The target is a dinitrogenase iron-molybdenum cofactor biosynthesis protein from Arcobacteraceae. The site addressed by the 93-residue minibinder comprises an exposed β-strand, a neighbouring helix and the loops around them. All structures and outcomes described here are computed predictions, and none has been tested experimentally.

Target sequence: MIAIPLNKSSSTTISDLYGNAPYFALLNPTTGSFTVEENIGCGNGLDTAKFVKDLGVTSTIFFHMGEGVFNYLNENEIKVFSATKMYLSIEDIYRSLLENSCKIVTKHNCESLLDPGTASCACECEDRS

Starting binder sequence: SSTKTYFVIPFERVFADSFKEYRRLKQTQENYVEIQAKAESLEEQKQNTIAFLEDVAKVVSKKKARKKFLRIIEKLKNASVSEVESIMAEIAQ

Here is the predicted structure of the unmutated complex.
């Protein structure tokens, strides 16, 4: 089972939000079936991560995710995949799972994957650790 | 509200002869999700899933792929609502 954030209960594409995504799709990659759940933690990243854990999923996918959210999920043995680009459909995600081509996030590669768009500002004075 | 089950077909370029056909298949799937979101019973969900596959079969130009979808449609028409998920899993096999 993989949890996929959605903007609407009938959405067919991944939300660019995680902690502020109002719904999650729960996809069973064995059958190609999914259900949609309301995010009871919506508005808070850690509350969303707890909600996702309580769904009993083994993995999740995101476009933007906070480091604290990632750490919580990772510590609870939930695999975290990066969509790496916007507007992936549930079908695109399912196909990537079947092909074993999803980009896994680890403690070693998470810095650039968790926030892929904000590090590309015009200023080149990057000295954050 | 009652839990709804949606199905997603992993459309690949191997199913489609062109990018235009592939795009039509993805649109057909998006339309199905909107219809399934409004379903009020398991039987209605099954019928929407059958209609989805019928629309897919109309779009797919590859003969082998169309035959596979038509066989699955016949199985679904003769199936109970509890059998739908296992039958749909055959598409990815």
């Amino acid at each position: 089972m993989i949890a996929i954030p959605l903007n609407k209960s009938s959405s067919t594409t991944i939300s660019d939000l995680y902690g502020n995504a109002p719904y999650f799709a729960l996809l069973n990659p064995t059958t190609g079936s999914f259900t949609v759940e309301e995010n009871i933690g919506c508005g808070n990243g850690l509350d969303t991560a707890k909600f996702v854990k309580d769904l009993g999923v083994t993995s999740t996918i995101f476009f933007h995710m906070g480091e604290g959210v990632f750490n919580y999920l990772n510590e609870n043995e939930i695999k975290v995949f990066s969509a790496t680009k916007m507007y992936l459909s549930i079908e695109d995600i399912y196909r990537s799972l079947l092909e074993n081509s999803c980009k896994i996030v680890t403690k070693h590669n998470c810095e650039s994957l968790l926030d892929p768009g904000t590090a590309s500002c015009a200023c080149e004075c990057e000295d954050r650790s | 509200s009652s839990t709804k089950t949606y199905f997603v077909i992993p459309f690949e370029r191997v199913f489609a002869d062109s990018f235009k056909e592939y795009r039509r298949l993805k649109q057909t799937q998006e339309n199905y999700v909107e219809i399934q979101a409004k379903a009020e019973s398991l039987e209605e969900q099954k019928q929407n899933t059958i209609a989805f596959l019928e629309d897919v079969a109309k779009v797919v130009s590859k003969k082998k792929a169309r035959k596979k979808f038509l066989r699955i449609i016949e199985k679904l028409k003769n199936a109970s609502v509890s059998e739908v998920e296992s039958i749909m899993a055959e598409i990815a096999q």

In the starting model, the binder's first strand pairs with the target's strand through backbone hydrogen bonds from Tyr6 to target Phe34 and from Val8 to target Gly32. Binder Val8 and Pro10 also pack against the target helix, between Ile90 and Leu98. The binder's first helix runs past target Arg95, Asp92, Glu91, Thr12 and Ser10, while its fourth helix meets target Thr31 and Ser33. Each trial mutates the binder and is compared with the parent sequence, the best design up to that point.

Trial 1 introduces K4S/E12Q, and the modelled interface deteriorates sharply. In the parent sequence, Lys4 only grazes target Phe34 and Thr35, while Glu12 rests against target Arg95. Both mutations remove a charge, but the variant cannot be placed reliably on the target, so its contacts offer no explanation.

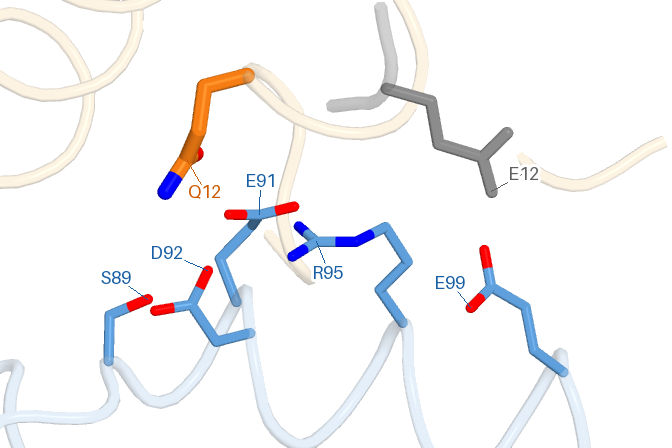
E12Q overlaid on the parent pose near target Glu91, Arg95 and Glu99, with the old side chain in gray, the new one in orange and target residues in blue. Throughout, dashed lines are the polar contacts of just the one model drawn; only those that persist from model to model count as bonds in the text.

Trial 2, A89T/A92F, gives much lower predicted affinity. Binder Thr89 keeps the contact with target Thr31, and Phe92 presses against target Gly32 and Tyr94, where alanine only brushed Tyr94 and Leu98. However, binder Pro10 loses its packing with target Arg95, as does binder Glu85 with target Ser33. The added bulk may disturb the fit elsewhere.

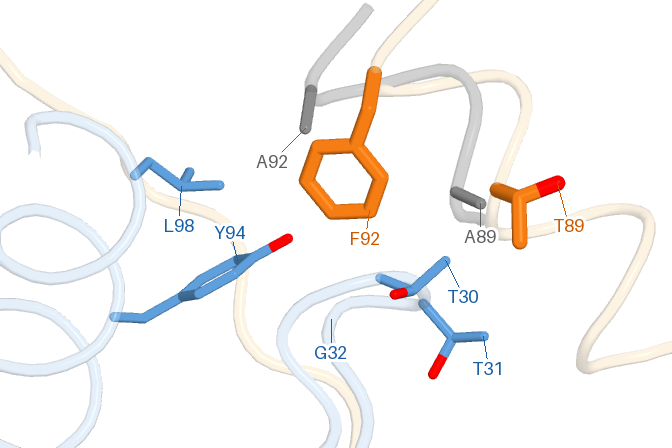
A89T/A92F beside target Thr31, Gly32, Tyr94 and Leu98.

In trial 3, the predicted effect of F11D/A37Y is strongly negative. Binder Phe11 had packed against target Glu91 and hydrogen-bonded to it through the backbone, while Ala37 lay just within reach of target Ser10. No dependable binding mode emerges for the variant. Repulsion between the new aspartate and Glu91 is plausible, as is crowding by the tyrosine.

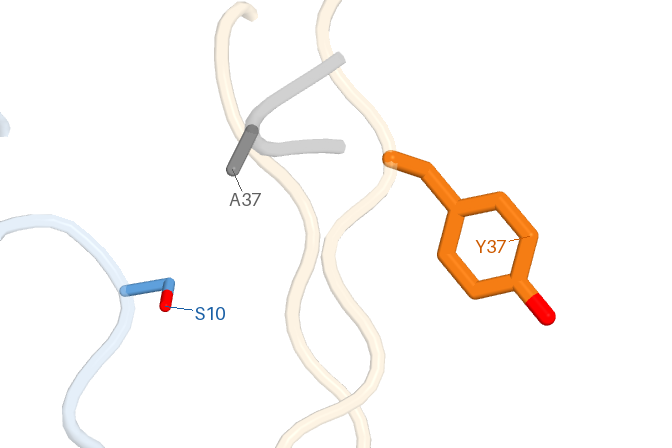
A37Y overlaid on the parent pose beside target Ser10.

Trial 4 combines T5N/F7S/P10F, and predicted affinity is far lower. In the parent sequence, Thr5 skims the target strand, Phe7 lies on target Ser33, and Pro10 sits against target Tyr94, Arg95 and Leu98. The variant's placement is uncertain. It exchanges two good strand-forming residues and a rigid proline at once, so either the strand or the following loop could be affected.

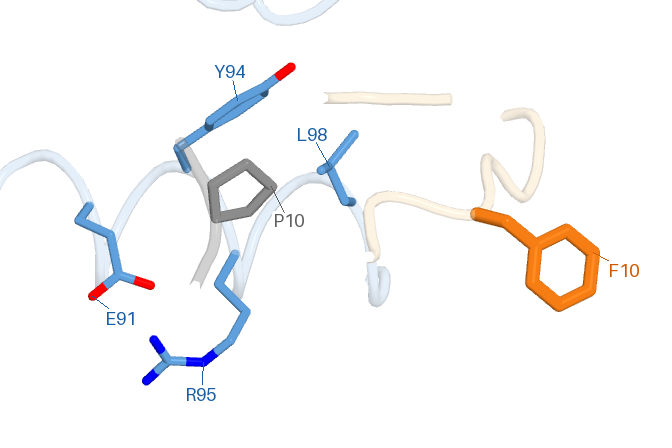
P10F overlaid on the parent pose among target Glu91, Tyr94, Arg95 and Leu98.

With Q29F/L42P, in trial 5, the modelled interface improves greatly. Binder Gln29 had no persistent contact, whereas Phe29 reaches from the first helix to target Thr12, Phe34, Ile90 and Glu91. The ring probably buries more of the nonpolar patch that binder Val8 already touches. Position 42 makes no lasting contact before or after, which makes Phe29 the likelier cause, although the mutations are not separated here. Both enter the parent sequence.

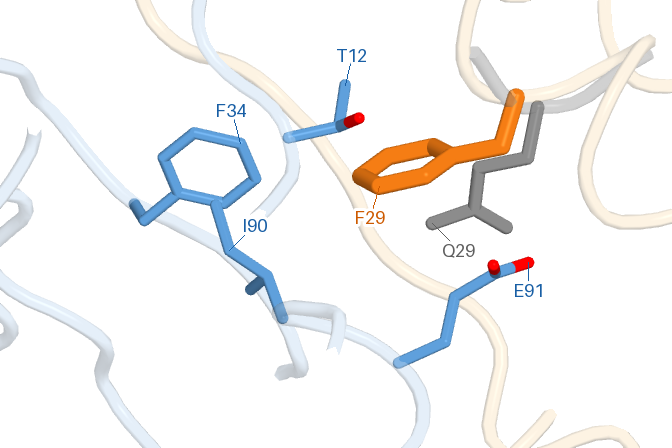
Q29F with target Thr12, Phe34, Ile90 and Glu91.

Trial 6 applies E12W/F29I/M88S, with a strongly negative predicted effect. It replaces the binder's glutamate beside target Arg95, the ring on target Phe34 and Ile90, and a methionine in marginal contact with target Thr31. No reliable complex is obtained. Isoleucine may be too short to substitute for phenylalanine, but the other two mutations could matter as much.

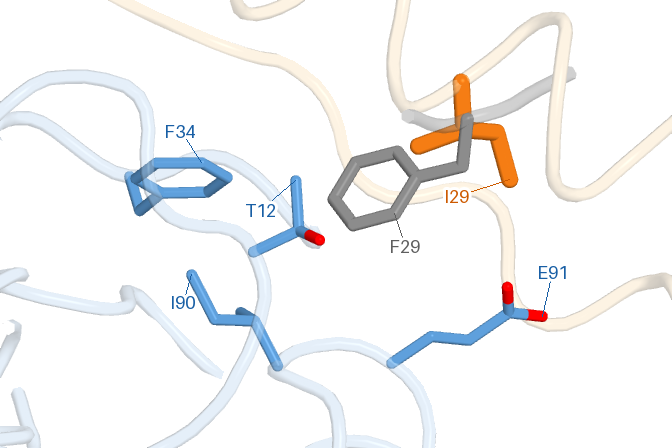
F29I with target Thr12, Phe34, Ile90 and Glu91.

For S2P/E12K/A92P, in trial 7, predicted affinity is higher. Binder position 2 still has no stable contact, Lys12 lies against target Arg95 as glutamate did, and Pro92 lightly touches target Thr30, Tyr94 and Leu98, where alanine grazed only Tyr94. Elsewhere, target Arg95 gains hydrogen bonds from binder Tyr22 and the backbone of Phe11. A small adjustment of the binder's loops may be responsible, though no single mutation can be credited. All three are carried into the parent sequence.

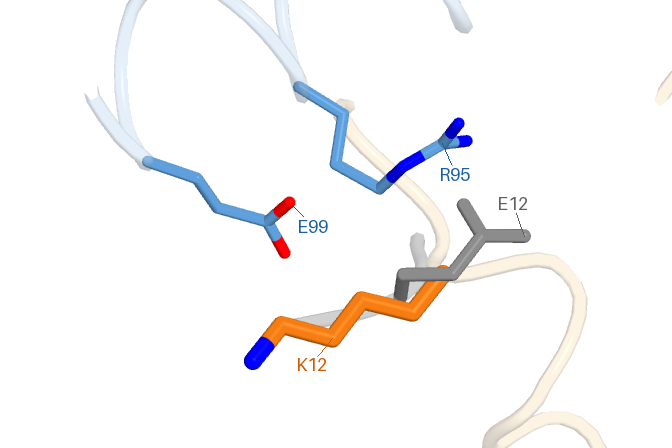
E12K beside target Arg95 and Glu99.

Trial 8 tests F7I/V33E, and the modelled interface deteriorates severely. Binder Phe7 had covered target Ser33, and Val33 had fitted against target Ser10 and Thr12. The variant has no well-defined position on the target. Partly burying a glutamate in place of valine would be expected to be costly, and the loss of the ring may add to this.

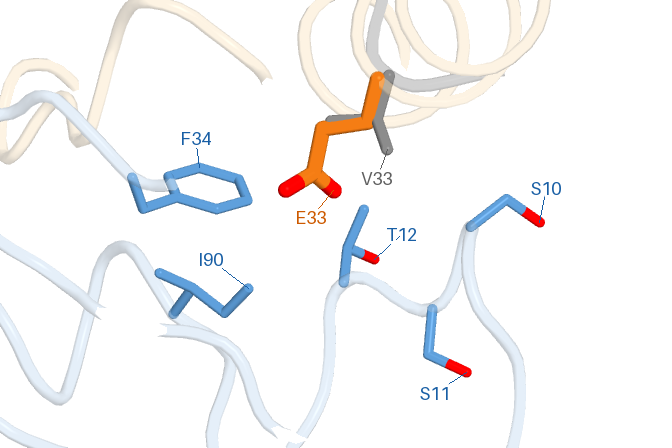
V33E overlaid on the parent pose near target Ser10, Thr12, Phe34 and Ile90.

Trial 9, F7T/F11N, yields much lower predicted affinity. Binder Thr7 gives up the packing on target Ser33 and only brushes Gly32, while Asn11 loses the backbone hydrogen bond to target Arg95. Binder Val8, Tyr22 and Lys26 also lose contacts, and a new salt bridge from Lys12 to target Glu91 does not compensate. One or both phenylalanines may help to hold the surrounding binder residues in place.

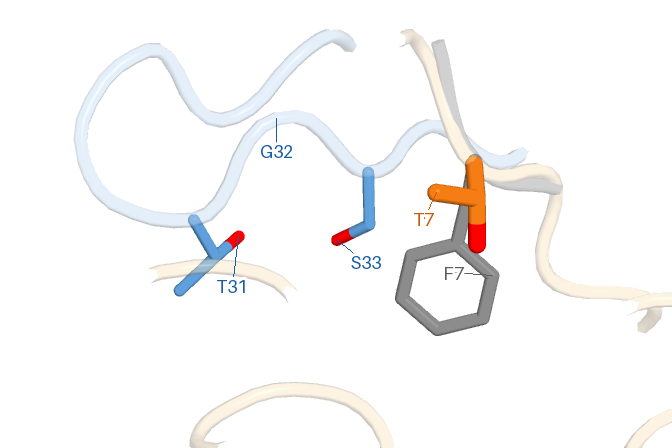
F7T beside target Thr31, Gly32 and Ser33.

In trial 10, K12P/F29Q/D55S has a large negative predicted effect. Binder Gln29 retains target Glu91 but leaves Thr12, Phe34 and Ile90, consistent with the role inferred for the ring in trial 5. Binder Pro12 scarcely reaches target Arg95, which also loses its hydrogen bond to the Phe11 backbone, and binder Val33 comes away from target Ser10. Position 55 has no persistent contact in either form.

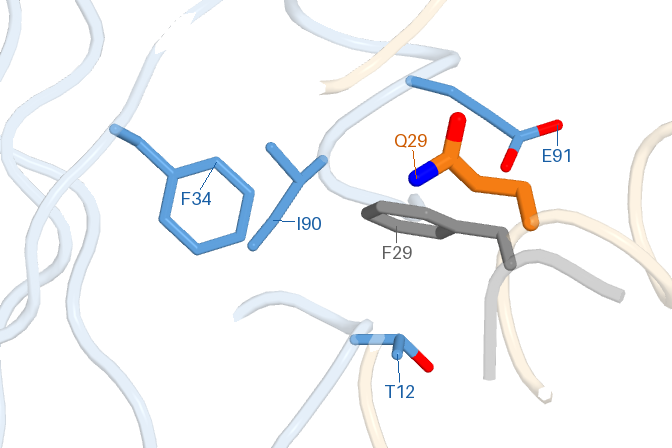
F29Q with target Thr12, Phe34, Ile90 and Glu91.

Trial 11 introduces T5L/P10Q/F29E, and the modelled interface deteriorates greatly. Binder Thr5 was peripheral, but Pro10 had packed against the target helix and Phe29 against the patch around target Phe34 and Ile90. The variant cannot be positioned with confidence. Polar replacements probably suit these surfaces poorly, and Glu29 would also bring a negative charge near target Glu91.

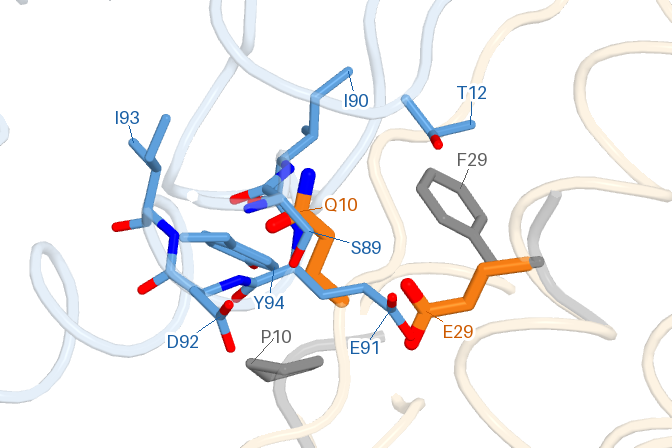
P10Q/F29E overlaid on the parent pose near target Thr12, Ile90, Glu91 and Tyr94.

Trial 12, K12E/R13K/K26R, leaves predicted affinity essentially unchanged. Binder Glu12 and Lys13 form new salt bridges with target Arg95 and Glu99, respectively. Binder Arg26 preserves the bridge to target Asp92 and packs against Ser89 instead of hydrogen-bonding to it. Target Glu91 gains contacts with binder Phe11 and Tyr22 but loses Phe29, and the Phe11 backbone bond to Arg95 disappears. Exposed salt bridges often contribute little because water competes for the charges, which may explain the neutral result. The parent sequence is retained.

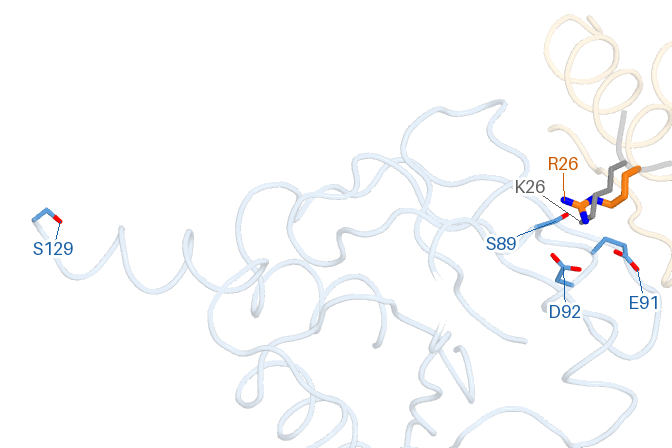
K26R beside target Ser89, Glu91 and Asp92.

For Y6F/Y22R/F29K, in trial 13, the predicted effect is strongly negative. Binder Tyr6 had lain on target Phe34 and Val36, Tyr22 had hydrogen-bonded to target Asp92 and Arg95, and Phe29 had covered the nonpolar patch. No trustworthy arrangement is found for the variant. Since Y6F keeps its ring, suspicion falls more on a lysine at that patch and an arginine close to target Arg95.

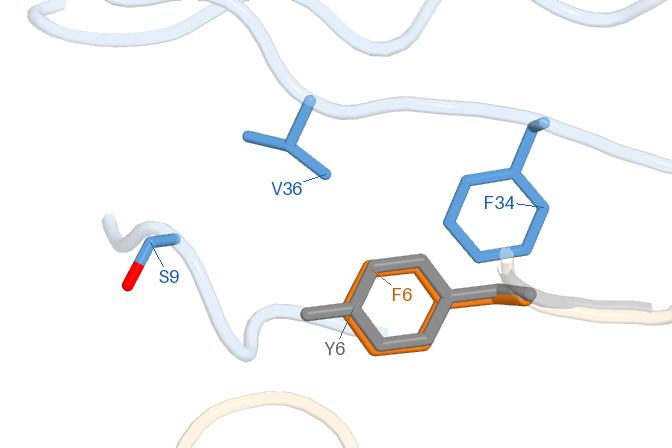
Y6F with target Ser9, Phe34 and Val36.

Trial 14 combines K4T/Y6Q/E30L, and predicted affinity is far lower. Binder Thr4 remains peripheral, and Leu30 meets target Thr12 as glutamate did. Binder Gln6 keeps its backbone bond and packing with target Phe34 but no longer reaches Val36. The binder shifts, drawing Val8 off target Ile90 and Pro10 off target Arg95 and Leu98. Backbone pairing alone thus seems insufficient to fix its position.

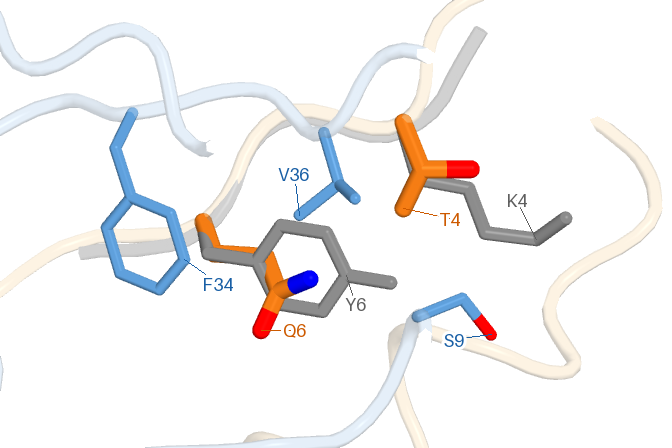
K4T/Y6Q with target Ser9, Phe34 and Val36.

With K4L/K12D, in trial 15, the predicted effect is neutral. Binder Leu4 merely grazes the target strand, as lysine did. Binder Asp12 still rests against target Arg95, although it approaches the like charge of Glu99 and binder Tyr22 loses its bond to Arg95. Together with trial 12, this suggests that position 12 tolerates either charge. Neither mutation is kept.

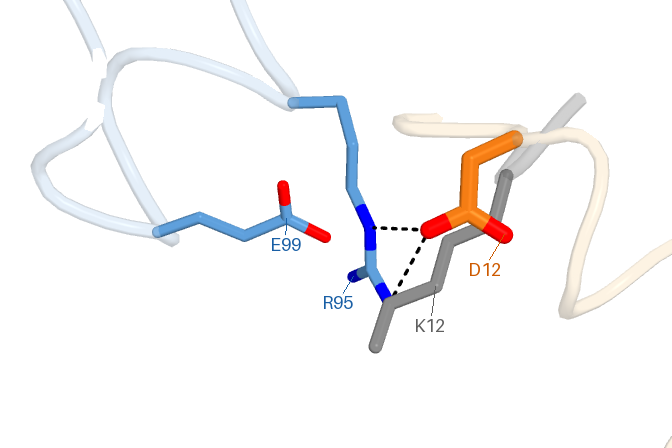
K12D beside target Arg95 and Glu99.

Trial 16 applies Y6Q/F11S/Y22K, and the modelled interface deteriorates sharply. Binder Gln6 again keeps target Phe34 and loses Val36. Binder Ser11 adds hydrogen bonds to target Asp92 and Arg95, but Lys22 abandons those that tyrosine made to the same residues, and Lys26 loses its bond to target Ser89. The new polar contacts apparently cannot make up for the aromatic side chains removed.

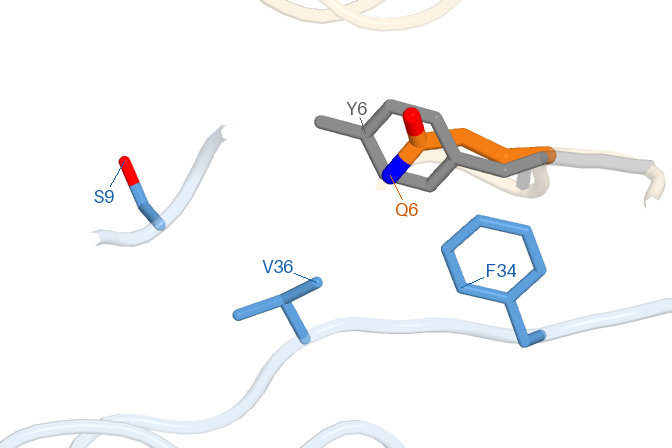
Y6Q with target Ser9, Phe34 and Val36.

The best design overall is that of trial 7, which carries S2P/E12K/Q29F/L42P/A92P. Its interface is modelled with confidence, and its predicted affinity is much higher than that of the starting binder.

Final binder sequence: SPTKTYFVIPFKRVFADSFKEYRRLKQTFENYVEIQAKAESPEEQKQNTIAFLEDVAKVVSKKKARKKFLRIIEKLKNASVSEVESIMAEIPQ

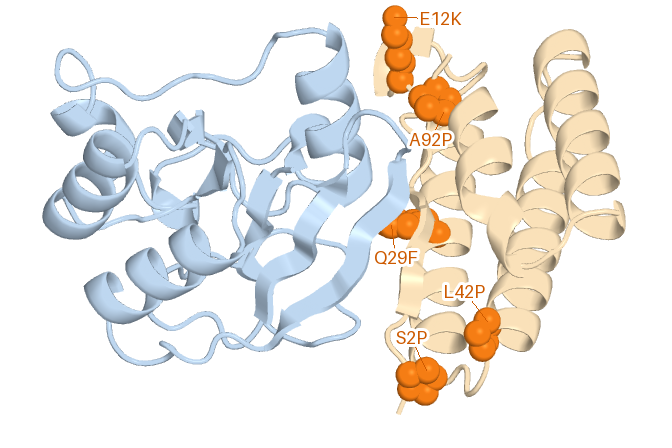
The final complex, with the target in pale blue, the binder in pale orange and side chains that differ from the start as orange spheres.

For this target, the predictions favor a binder that pairs a strand with target Gly32 and Phe34 and covers the adjoining surface with nonpolar side chains. On the binder, this means an aromatic residue at position 6 reaching target Val36, a compact hydrophobic residue at 8, and proline at 10 against the target helix. The best-supported addition is phenylalanine at 29, over target Phe34 and Ile90: it arrives with the largest gain, and every variant that replaces it fares much worse, although always alongside other mutations. Binder Phe7, Phe11 and Val33 also appear worth preserving. At the polar edge, the favored design uses Tyr22 to hydrogen-bond with target Asp92 and Arg95, and a positive side chain at 26 to pair with Asp92.

The predictions disfavor combinations that replace the binder's aromatic residues with polar ones, put charge at positions 29 or 33, or add bulk at 89 and 92 together. Position 12 accepts either charge, and extra salt bridges at the rim bring no net predicted gain.